The starting design is a 66-residue minibinder that lays two helices and their connecting loop against a bacterial pyruvate/ketoisovalerate oxidoreductase catalytic domain-containing protein.

Target sequence: MKEIRFHGRGGQGVVMGAEMLAYAFVLEGKYASSFPTFGAERRGAPVAAFLRFDEKPIRETHQIYEPDCIMVLDPFIGRSQAIFNGLKGDGVAVINTPKQTLESWPQGLNVLGLVDATALALDEIGRAIVNTCMLGVIAKVTGWVTLESVISSLDMNFDGKLLKKNENLVKRGYESVTISVKE

Starting binder: MTDEEIEEAFEKIKNLIYHSLDPEEMLKKVYRWVKKNIEDPEQREQFLKELEDLAKEMGFKIDLDQ

A model of the two together, with the target as the first chain:
């Protein structure tokens, strides 16, 4: 079983992003589940969401304290070391940031993906909504799910012109991420 | 797809829906995805029927043709 923790703020599509990624795993024949902390987003407030996937049915419903991977959608929350709390050894992080590096690597982090998803989202859809971009990023960095399945999952929430723009944004996240591996 | 493969795929869909924050809304999203993306008419109709039966079992009173 692999566990992913998402960090963002209300209005950034954190929960929707986790749901689409869970469905992408289901499209590839995995069991997956996703849920937010405390059930509801408030606009502008910190939000976490959780995703589990496995070859076996998932029965866990509690919060993820020791993730295999974290996704950071909000660039200001990404400045806090608390986002790495409980990250397992061989841990993966994908972070929306204009920065090219972390100042220091937290314990447990093995693979880092950095992308300026805010800049890409502004260019592609005219708004700083980065959730679909970050789905492309996590697919590239982890290899746990294909780009095709991520793009297919978008039909759950998007259609028409907005669907096409978000498909492009997923591809741009996948192609633009800078990947670093521990020493 | 074989009947066994369809059943296995649907078990994963049921698991996803049951563990969703809003199972009714997730079922609507999956139903809509199936209508758009499963090209084989017989397989598509089978998945839609299974989703309709699941909605009834869970007590949802929703129009899935949206």
């Amino acid at each position: 079983m692999k566990e992913i923790r998402f960090h963002g703020r209300g209005g950034q599509g954190v929960v929707m992003g986790a749901e689409m990624l869970a469905y992408a795993f289901v499209l590839e024949g995995k069991y997956a589940s996703s849920f937010p902390t405390f059930g509801a987003e408030r606009r502008g407030a910190p939000v976490a969401a959780f995703l589990r996937f496995d070859e076996k049915p998932i029965r866990e419903t509690h919060q993820i304290y020791e993730p295999d991977c974290i996704m950071v959608l909000d660039p200001f929350i990404g400045r806090s070391q608390a986002i790495f709390n409980g990250l397992k050894g061989d841990g993966v992080a994908v972070i929306n940031t204009p920065k090219q590096t972390l100042e220091s690597w937290p314990q447990g982090l093995n693979v880092l993906g950095l992308v300026d998803a805010t800049a890409l989202a502004l260019d592609e859809i005219g708004r700083a909504i980065v959730n679909t971009c970050m789905l492309g990023v996590i697919a590239k960095v982890t290899g746990w799910v294909t780009l095709e399945s991520v793009i297919s999952s978008l039909d759950m929430n998007f259609d028409g012109k907005l669907l096409k723009k978000n498909e492009n944004l997923v591809k741009r996240g996948y192609e633009s991420v800078t990947i670093s591996v521990k020493e | 797809m074989t009947d066994e493969e369809i059943e296995e795929a649907f078990e994963k869909i049921k698991n996803l829906i049951y563990h969703s924050l809003d199972p009714e809304e997730m079922l609507k999203k999956v139903y809509r995805w199936v209508k758009k993306n499963i090209e084989d008419p017989e397989q598509r109709e089978q998945f839609l029927k299974e989703l309709e039966d699941l909605a009834k079992e869970m007590g949802f009173k929703i129009d899935l043709d949206q």

On the binder's first helix, K12 and N15 meet target Y31, while L16 rests against target Y23 and V26. Loop residue L21 touches target P36. The second helix sets W33 against target Y23 and L27, and pairs K29 and R32 with the target's acidic E19 and D159.

Every structure and effect on binding here comes from computation, not experiment. Each round mutates the parent, meaning the best binder so far.

## Round 1: Positions 15, 21 and 29

Binder N15 touches target Y31, L21 touches target P36, and K29 forms a salt bridge with target E19. Is binding increased, decreased or unchanged by N15→H, L21→A and K29→E?

Result: Predicted binding is essentially unchanged, and the parent stays. H15 adds hydrogen bonds to the target backbone at A32 and I58, A21 keeps its contact, and E29 faces a like charge. Gains and losses may cancel, or each may be small.

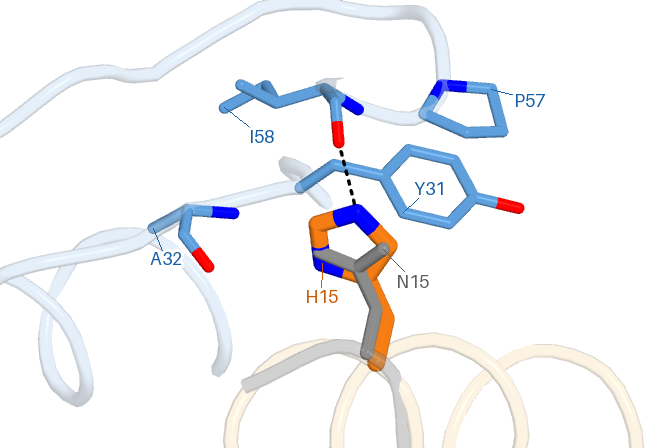
N15→H beside target Y31, A32, P57 and I58, with the old side chain gray, the new one orange and target residues blue. In every panel, a dashed line is a polar contact in that particular model; the text follows the consensus of the predictions, so the two can differ.

## Round 2: Positions 20 and 21

In the binder's loop, S20 grazes target S34 and L21 rests on target P36. Do S20→A and L21→Y strengthen binding?

Result: Yes, predicted binding strengthens, and this variant becomes the parent. Both positions keep their partners, and binder H19 now lies against target S33. An aromatic ring often fits well against proline, which may help here, though neither mutation is tested alone.

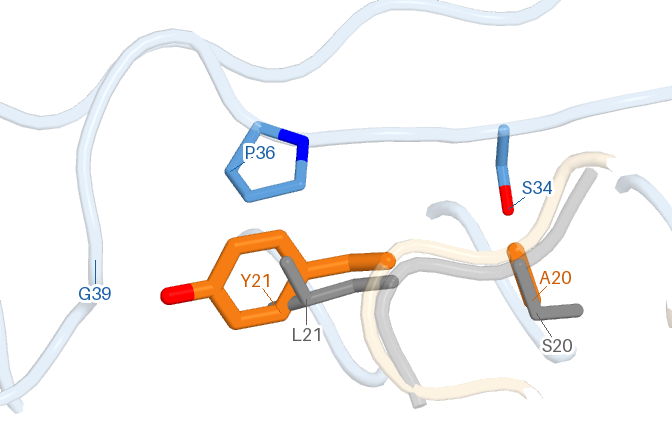
L21→Y and S20→A with target S34, P36 and G39.

## Round 3: Positions 11, 13 and 21

Binder E11 and I13 only brush target Y31 and V26, respectively, while Y21 sits on target P36. Do E11→A, I13→P and Y21→F do anything to binding at all?

Result: Yes, they are predicted to weaken it greatly. The binder shifts, and none of the new residues holds a steady contact. Proline lacks the backbone hydrogen that a helix needs, so distortion of the first helix is a plausible cause.

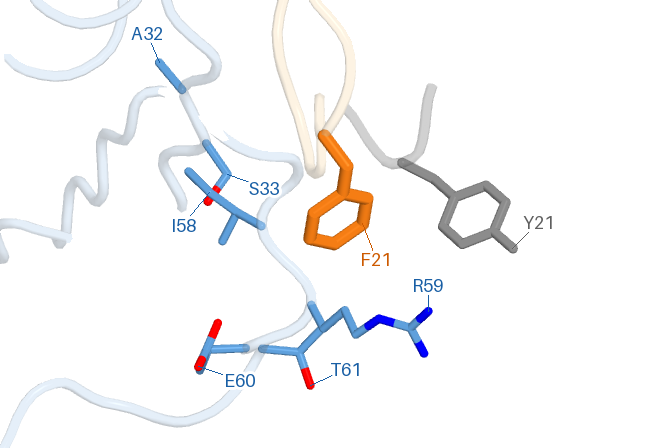
Y21→F, with the parent overlaid on the variant's pose, near target A32, S33 and I58 to T61.

## Round 4: Positions 12, 19 and 37

Binder K12 lies along target G29, K30 and Y31. H19 hydrogen-bonds to the target's I58 backbone, and N37 to target D155. Do K12→Y, H19→N and N37→H compromise binding?

Result: Yes, modelled binding is compromised. All three positions keep their partners, and Y12 and H37 even add contacts, although binder R32 loses a hydrogen bond to the target's D155 backbone. The contacts do not clearly explain the decline.

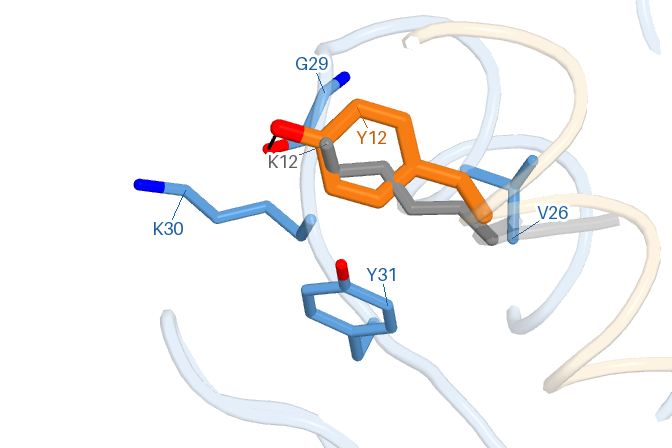
K12→Y with target V26, G29, K30 and Y31.

## Round 5: Positions 12 and 30

Binder K12 follows target G29 to Y31, and V30 nestles against target Y23. Would K12→W and V30→W hurt how the binder sticks?

Result: Yes, they are predicted to hurt badly. The variant cannot be placed reliably on the target, so its contacts are unknown. Two tryptophans may be more bulk than this interface can accommodate.

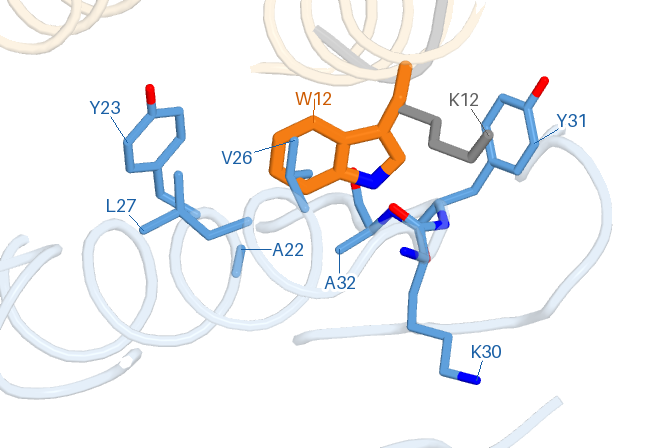
K12→W, overlaid on the parent's pose, near target Y23, V26, K30 and Y31.

## Round 6: Positions 4, 19 and 32

Binder E4 has no steady target contact, H19 meets target S33 and I58, and R32 engages target D155 and D159. Should a variant with E4→K, H19→N and R32→K bind worse than the parent?

Result: No, it is expected to bind about the same, and the parent stays. N19 preserves the histidine's contacts, and K32 keeps the salt bridge to target D159. Tolerance of H19→N here suggests that round 4's decline comes from position 12 or 37.

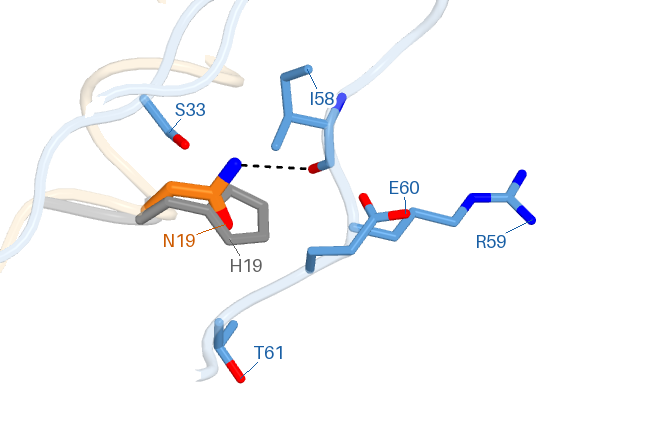
H19→N with target S33 and I58 to T61.

## Round 7: Positions 33 and 36

Binder W33 lies against target Y23, L27, D155 and M156 and hydrogen-bonds to target S152. Binder K36 pairs with target D159. Do W33→Y and K36→N leave binding increased, decreased or unchanged?

Result: Decreased, according to the prediction. Y33 no longer reaches target S152 or M156, and N36 loses steady contact. Tryptophan's broad ring and hydrogen-bond donor probably suit this spot, but the lost salt bridge may also matter.

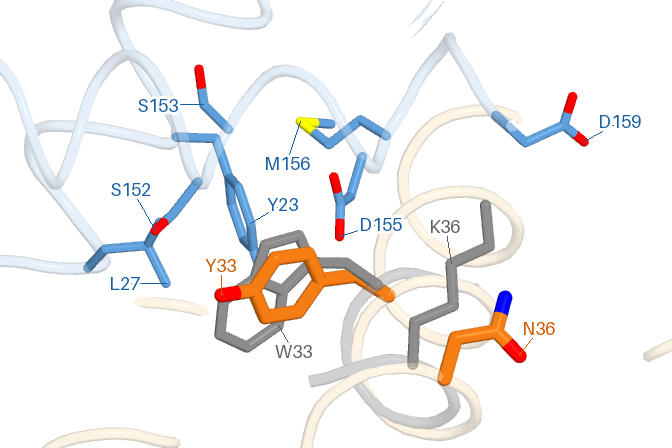
W33→Y and K36→N with target Y23, L27, S152, D155, M156 and D159.

## Round 8: Positions 12, 19 and 30

Binder K12 contacts target G29 to Y31, H19 bonds to the target's I58 backbone, and V30 touches target Y23. Do K12→H, H19→V and V30→W strengthen binding?

Result: No, computed binding gets much weaker. H12 adds contacts, while V19 loses the backbone bond. W30 spreads across target Y23, V26, L27 and M156, and binder W33 loses its packing with target Y23 and a hydrogen bond to target S152. A large residue at 30 may crowd W33, one helical turn away, which would also fit round 5.

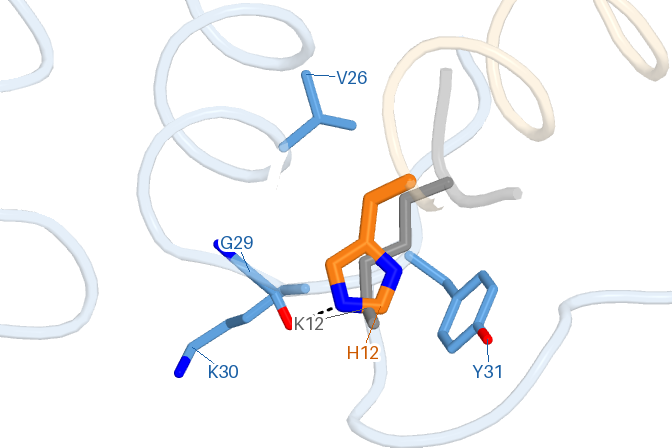
K12→H with target V26, G29, K30 and Y31.

## Round 9: Positions 12, 21 and 37

Binder K12 runs beside target G29 to Y31, Y21 covers target P36, and N37 bonds to target D155. Do K12→E, Y21→F and N37→G affect binding at all?

Result: Yes, they sharply weaken predicted binding, and no dependable arrangement of the complex emerges. The reversed charge, the missing hydroxyl or a helix-loosening glycine could each contribute.

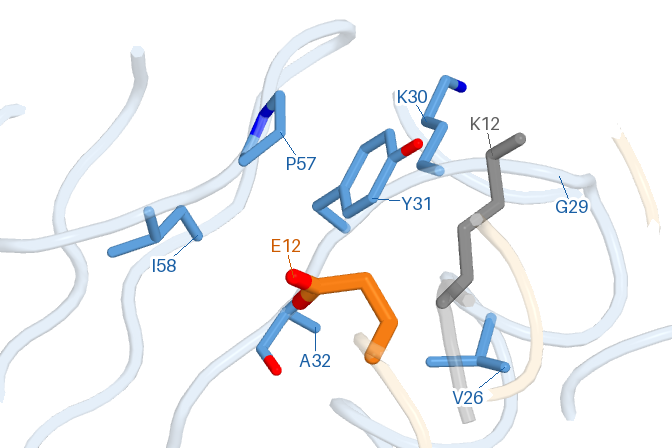
K12→E with target V26, G29 to A32, P57 and I58.

## Round 10: Positions 16, 30 and 32

Binder L16 sits among target A22, Y23 and V26, V30 shares target Y23, and R32 engages target D155 and D159. Do L16→F, V30→A and R32→S compromise binding?

Result: Yes, severely, in the model. F16 extends to target M156, but A30 and S32 fall out of contact, and binder W33 loses a hydrogen bond to target S152. Redistributing bulk around target Y23 may spoil the fit.

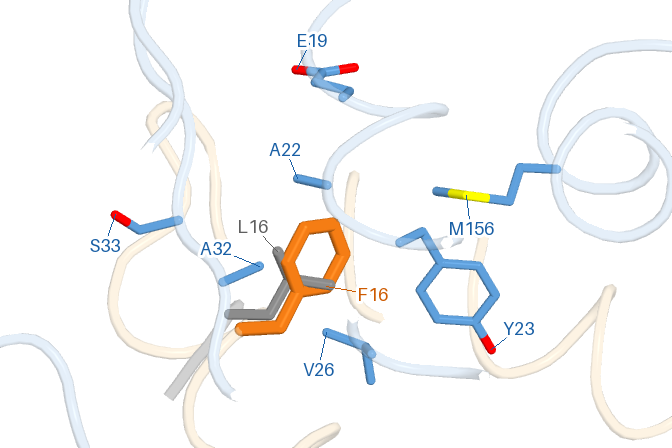
L16→F with target A22, Y23, V26 and M156.

## Round 11: Positions 10, 15 and 27

Binder F10 and L27 make no lasting target contact, while N15 touches target Y31 and bonds to the target's I58 backbone. Would F10→L, N15→F and L27→A hurt binding?

Result: No, they are predicted to help, and this variant becomes the parent. F15 covers target Y31, A32, P57 and I58. Binder E11 gains a hydrogen bond to target Y31 and Y21 reaches target F35, though H19 leaves target S33. A ring on a largely nonpolar patch is the likeliest explanation, but L10 and A27, still out of contact, could act indirectly.

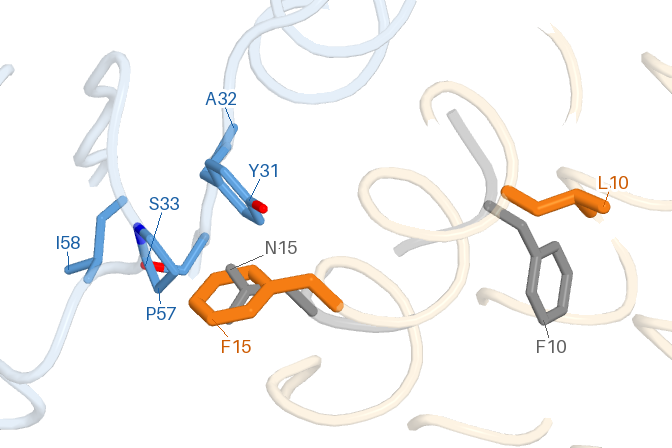
N15→F and F10→L with target Y31, A32, S33, P57 and I58.

## Round 12: Positions 11 and 15

Binder E11 hydrogen-bonds to target Y31, and F15 spans target Y31, A32, P57 and I58. Should a variant with E11→F and F15→A bind worse than the parent?

Result: Yes, it is expected to bind far worse. No trustworthy placement is found. Removing both the ring at 15 and the neighboring hydrogen bond probably deprives the first helix of an anchor.

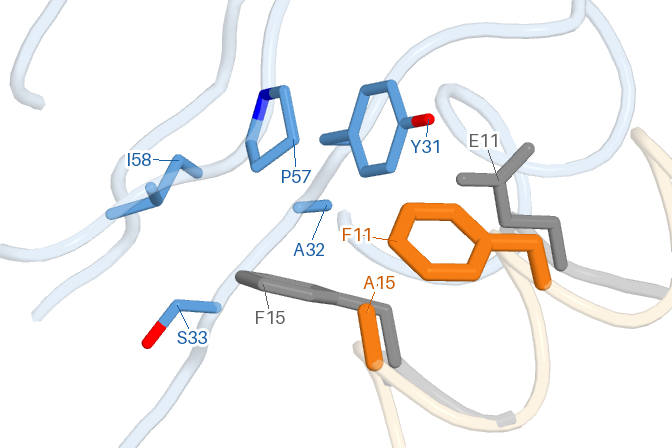
F15→A and E11→F with target Y31, A32, S33, P57 and I58.

## Round 13: Positions 11, 21 and 32

Binder E11 bonds to target Y31, Y21 contacts target F35, P36 and F38, and R32 now bonds to the target's M156 backbone. Is binding increased, decreased or unchanged by E11→R, Y21→H and R32→Q?

Result: About unchanged in the prediction, so the parent stays. R11 still touches target Y31, H21 keeps a ring on target P36, and Q32 skims target M156. The hydrogen bonds from 11 and 32 appear dispensable.

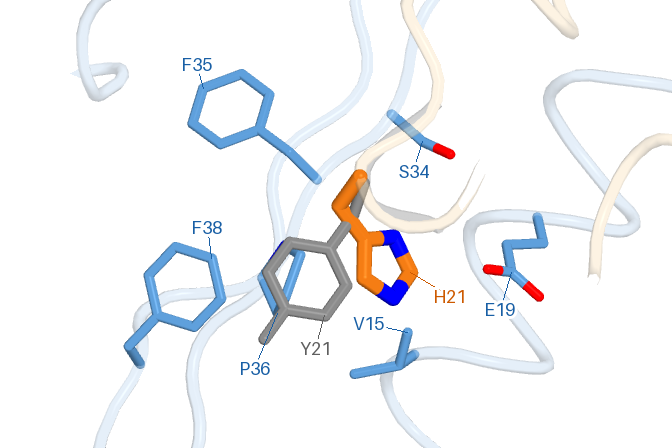
Y21→H with target S34, F35, P36 and F38.

## Round 14: Positions 15 and 36

Binder F15 covers the patch between target Y31 and I58, and K36 forms salt bridges with target D155 and D159. Do F15→L and K36→Y strengthen binding?

Result: No, predicted binding gets weaker. L15 reaches only target Y31 and Y36 finds no steady partner, although binder R32 picks up target D159. Reduced coverage and lost charge pairing could both be responsible.

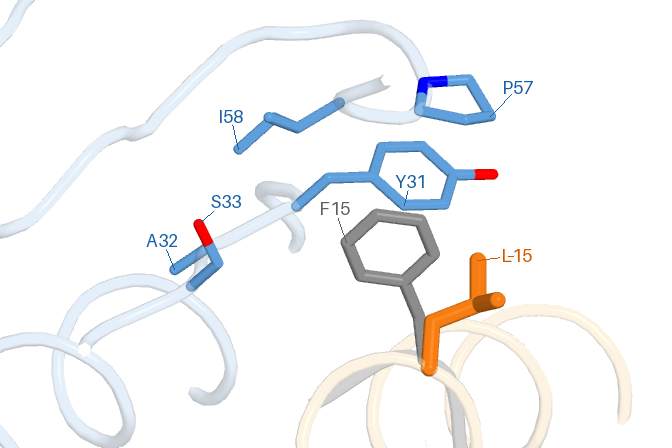
F15→L with target Y31, A32, S33, P57 and I58.

## Round 15: Positions 11, 19 and 60

Binder E11 bonds to target Y31, whereas H19 and F60 have no stable target contact in this parent. Do E11→D, H19→N and F60→L do anything to binding?

Result: Not really; the computed effect is neutral, and the parent stays. Binder E25 ends up near the like-charged target E19, but D11 retains the contacts with target Y31 and the other mutations stay off the interface, which probably explains the tolerance.

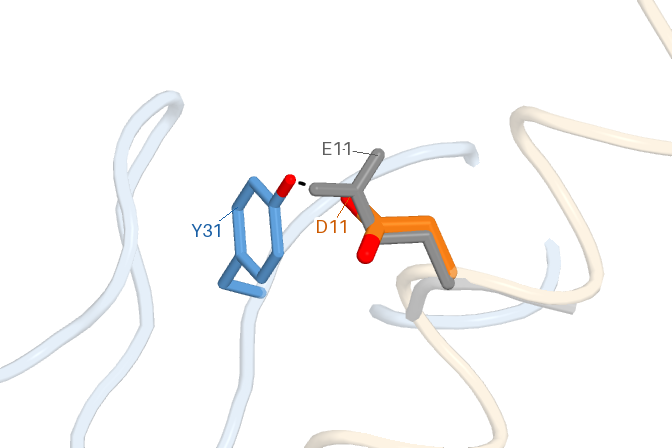
E11→D with target Y31.

## Round 16: Positions 11, 15 and 21

Binder E11 and F15 share target Y31, with F15 also reaching target A32, P57 and I58. Y21 meets target F35, P36 and F38. Do E11→D, F15→Q and Y21→K compromise binding?

Result: Yes, modelled binding is heavily compromised. D11 keeps its contacts, but Q15 lets go of target A32 and I58, and K21 retains only target P36. Since E11→D is tolerated in round 15, replacing two rings with flexible polar chains is the likely cause.

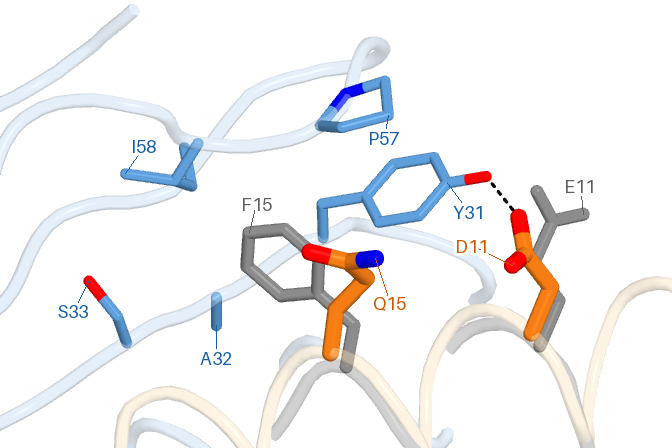
F15→Q and E11→D with target Y31, A32, S33, P57 and I58.

## Round 17: Positions 29 and 32

Binder K29 pairs with target E19 and contacts target M156 and N157, while R32 bonds to the target's M156 backbone. Would K29→G and R32→K hurt how the binder sticks?

Result: No, the prediction shows no real effect, and the parent stays. Both new residues make only glancing contact. The lost polar interactions may be worth little because water competes for the same groups.

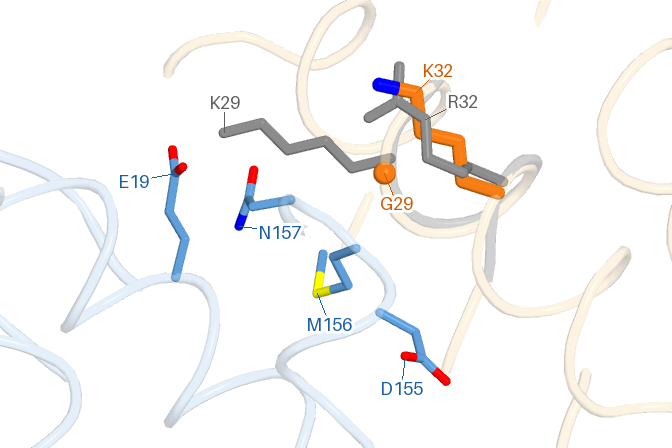
K29→G and R32→K with target E19, D155, M156 and N157.

## Round 18: Positions 11, 16 and 32

Binder E11 bonds to target Y31, L16 rests on target Y23 and V26, and R32 bonds to the target's M156 backbone. Should a variant with E11→Q, L16→H and R32→N bind worse than the parent?

Result: Yes, it is predicted to bind worse. Q11 keeps its hydrogen bond and N32 loses contact. H16 bonds to the target's A32 backbone but leaves target Y23, and binder F15 slips off target A32 and I58. Because 11 and 32 tolerate other changes, a polar residue in leucine's nonpolar site is the main suspect.

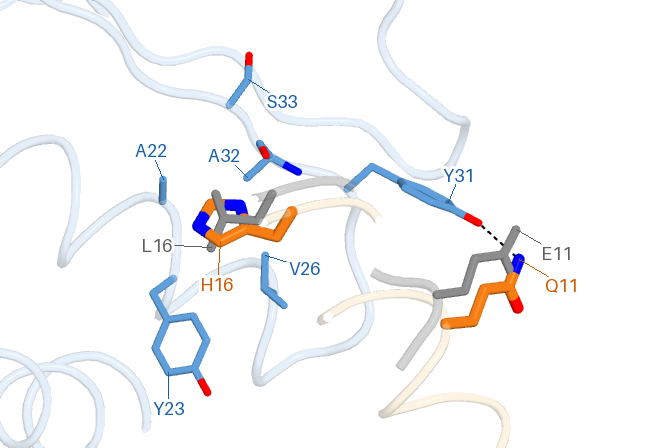
L16→H and E11→Q with target A22, Y23, V26, Y31, A32 and S33.

## The final design and its lessons

The best design comes from round 11 and carries F10→L, N15→F, S20→A, L21→Y and L27→A. It is predicted to bind better than the starting design, with a confidently modelled interface.

Final binder: MTDEEIEEALEKIKFLIYHAYDPEEMAKKVYRWVKKNIEDPEQREQFLKELEDLAKEMGFKIDLDQ

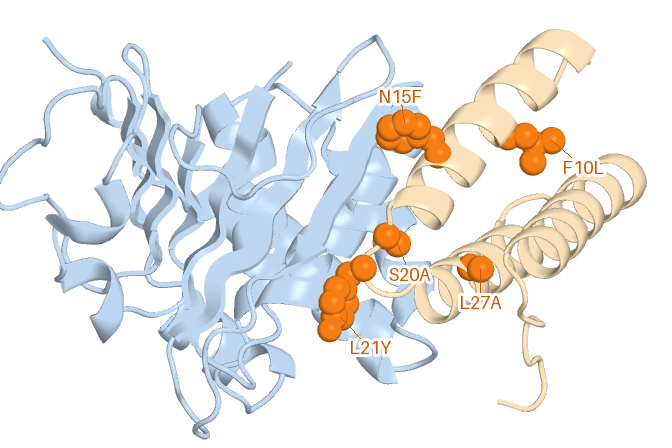
The whole final complex, with the target pale blue, the binder pale orange and side chains that differ from the start as orange spheres.

Mutations always come in groups here, so the preference at any one position is an inference. The predictions favor a binder that covers three largely nonpolar areas. Phenylalanine at binder 15 spans target Y31, A32, P57 and I58. Tyrosine at 21 lies on target F35, P36 and F38, with histidine tolerated. Around target Y23, the medium-sized binder residues L16 and V30 sit alongside W33, which also hydrogen-bonds to target S152.

The predictions also favor keeping binder K12 along target G29 to Y31, and binder K36 and N37 by the acidic patch at target D155, since every variant that alters them fares worse. Binder positions 11, 19, 29 and 32 are more forgiving.

The changes to avoid are proline within the first helix, a small or non-aromatic replacement for F15, a polar or bulkier residue at 16, a large size change at 30, and a smaller ring at 33. Extra contacts alone do not improve predicted binding; this target appears to want side chains that cover its nonpolar patches without displacing their neighbors.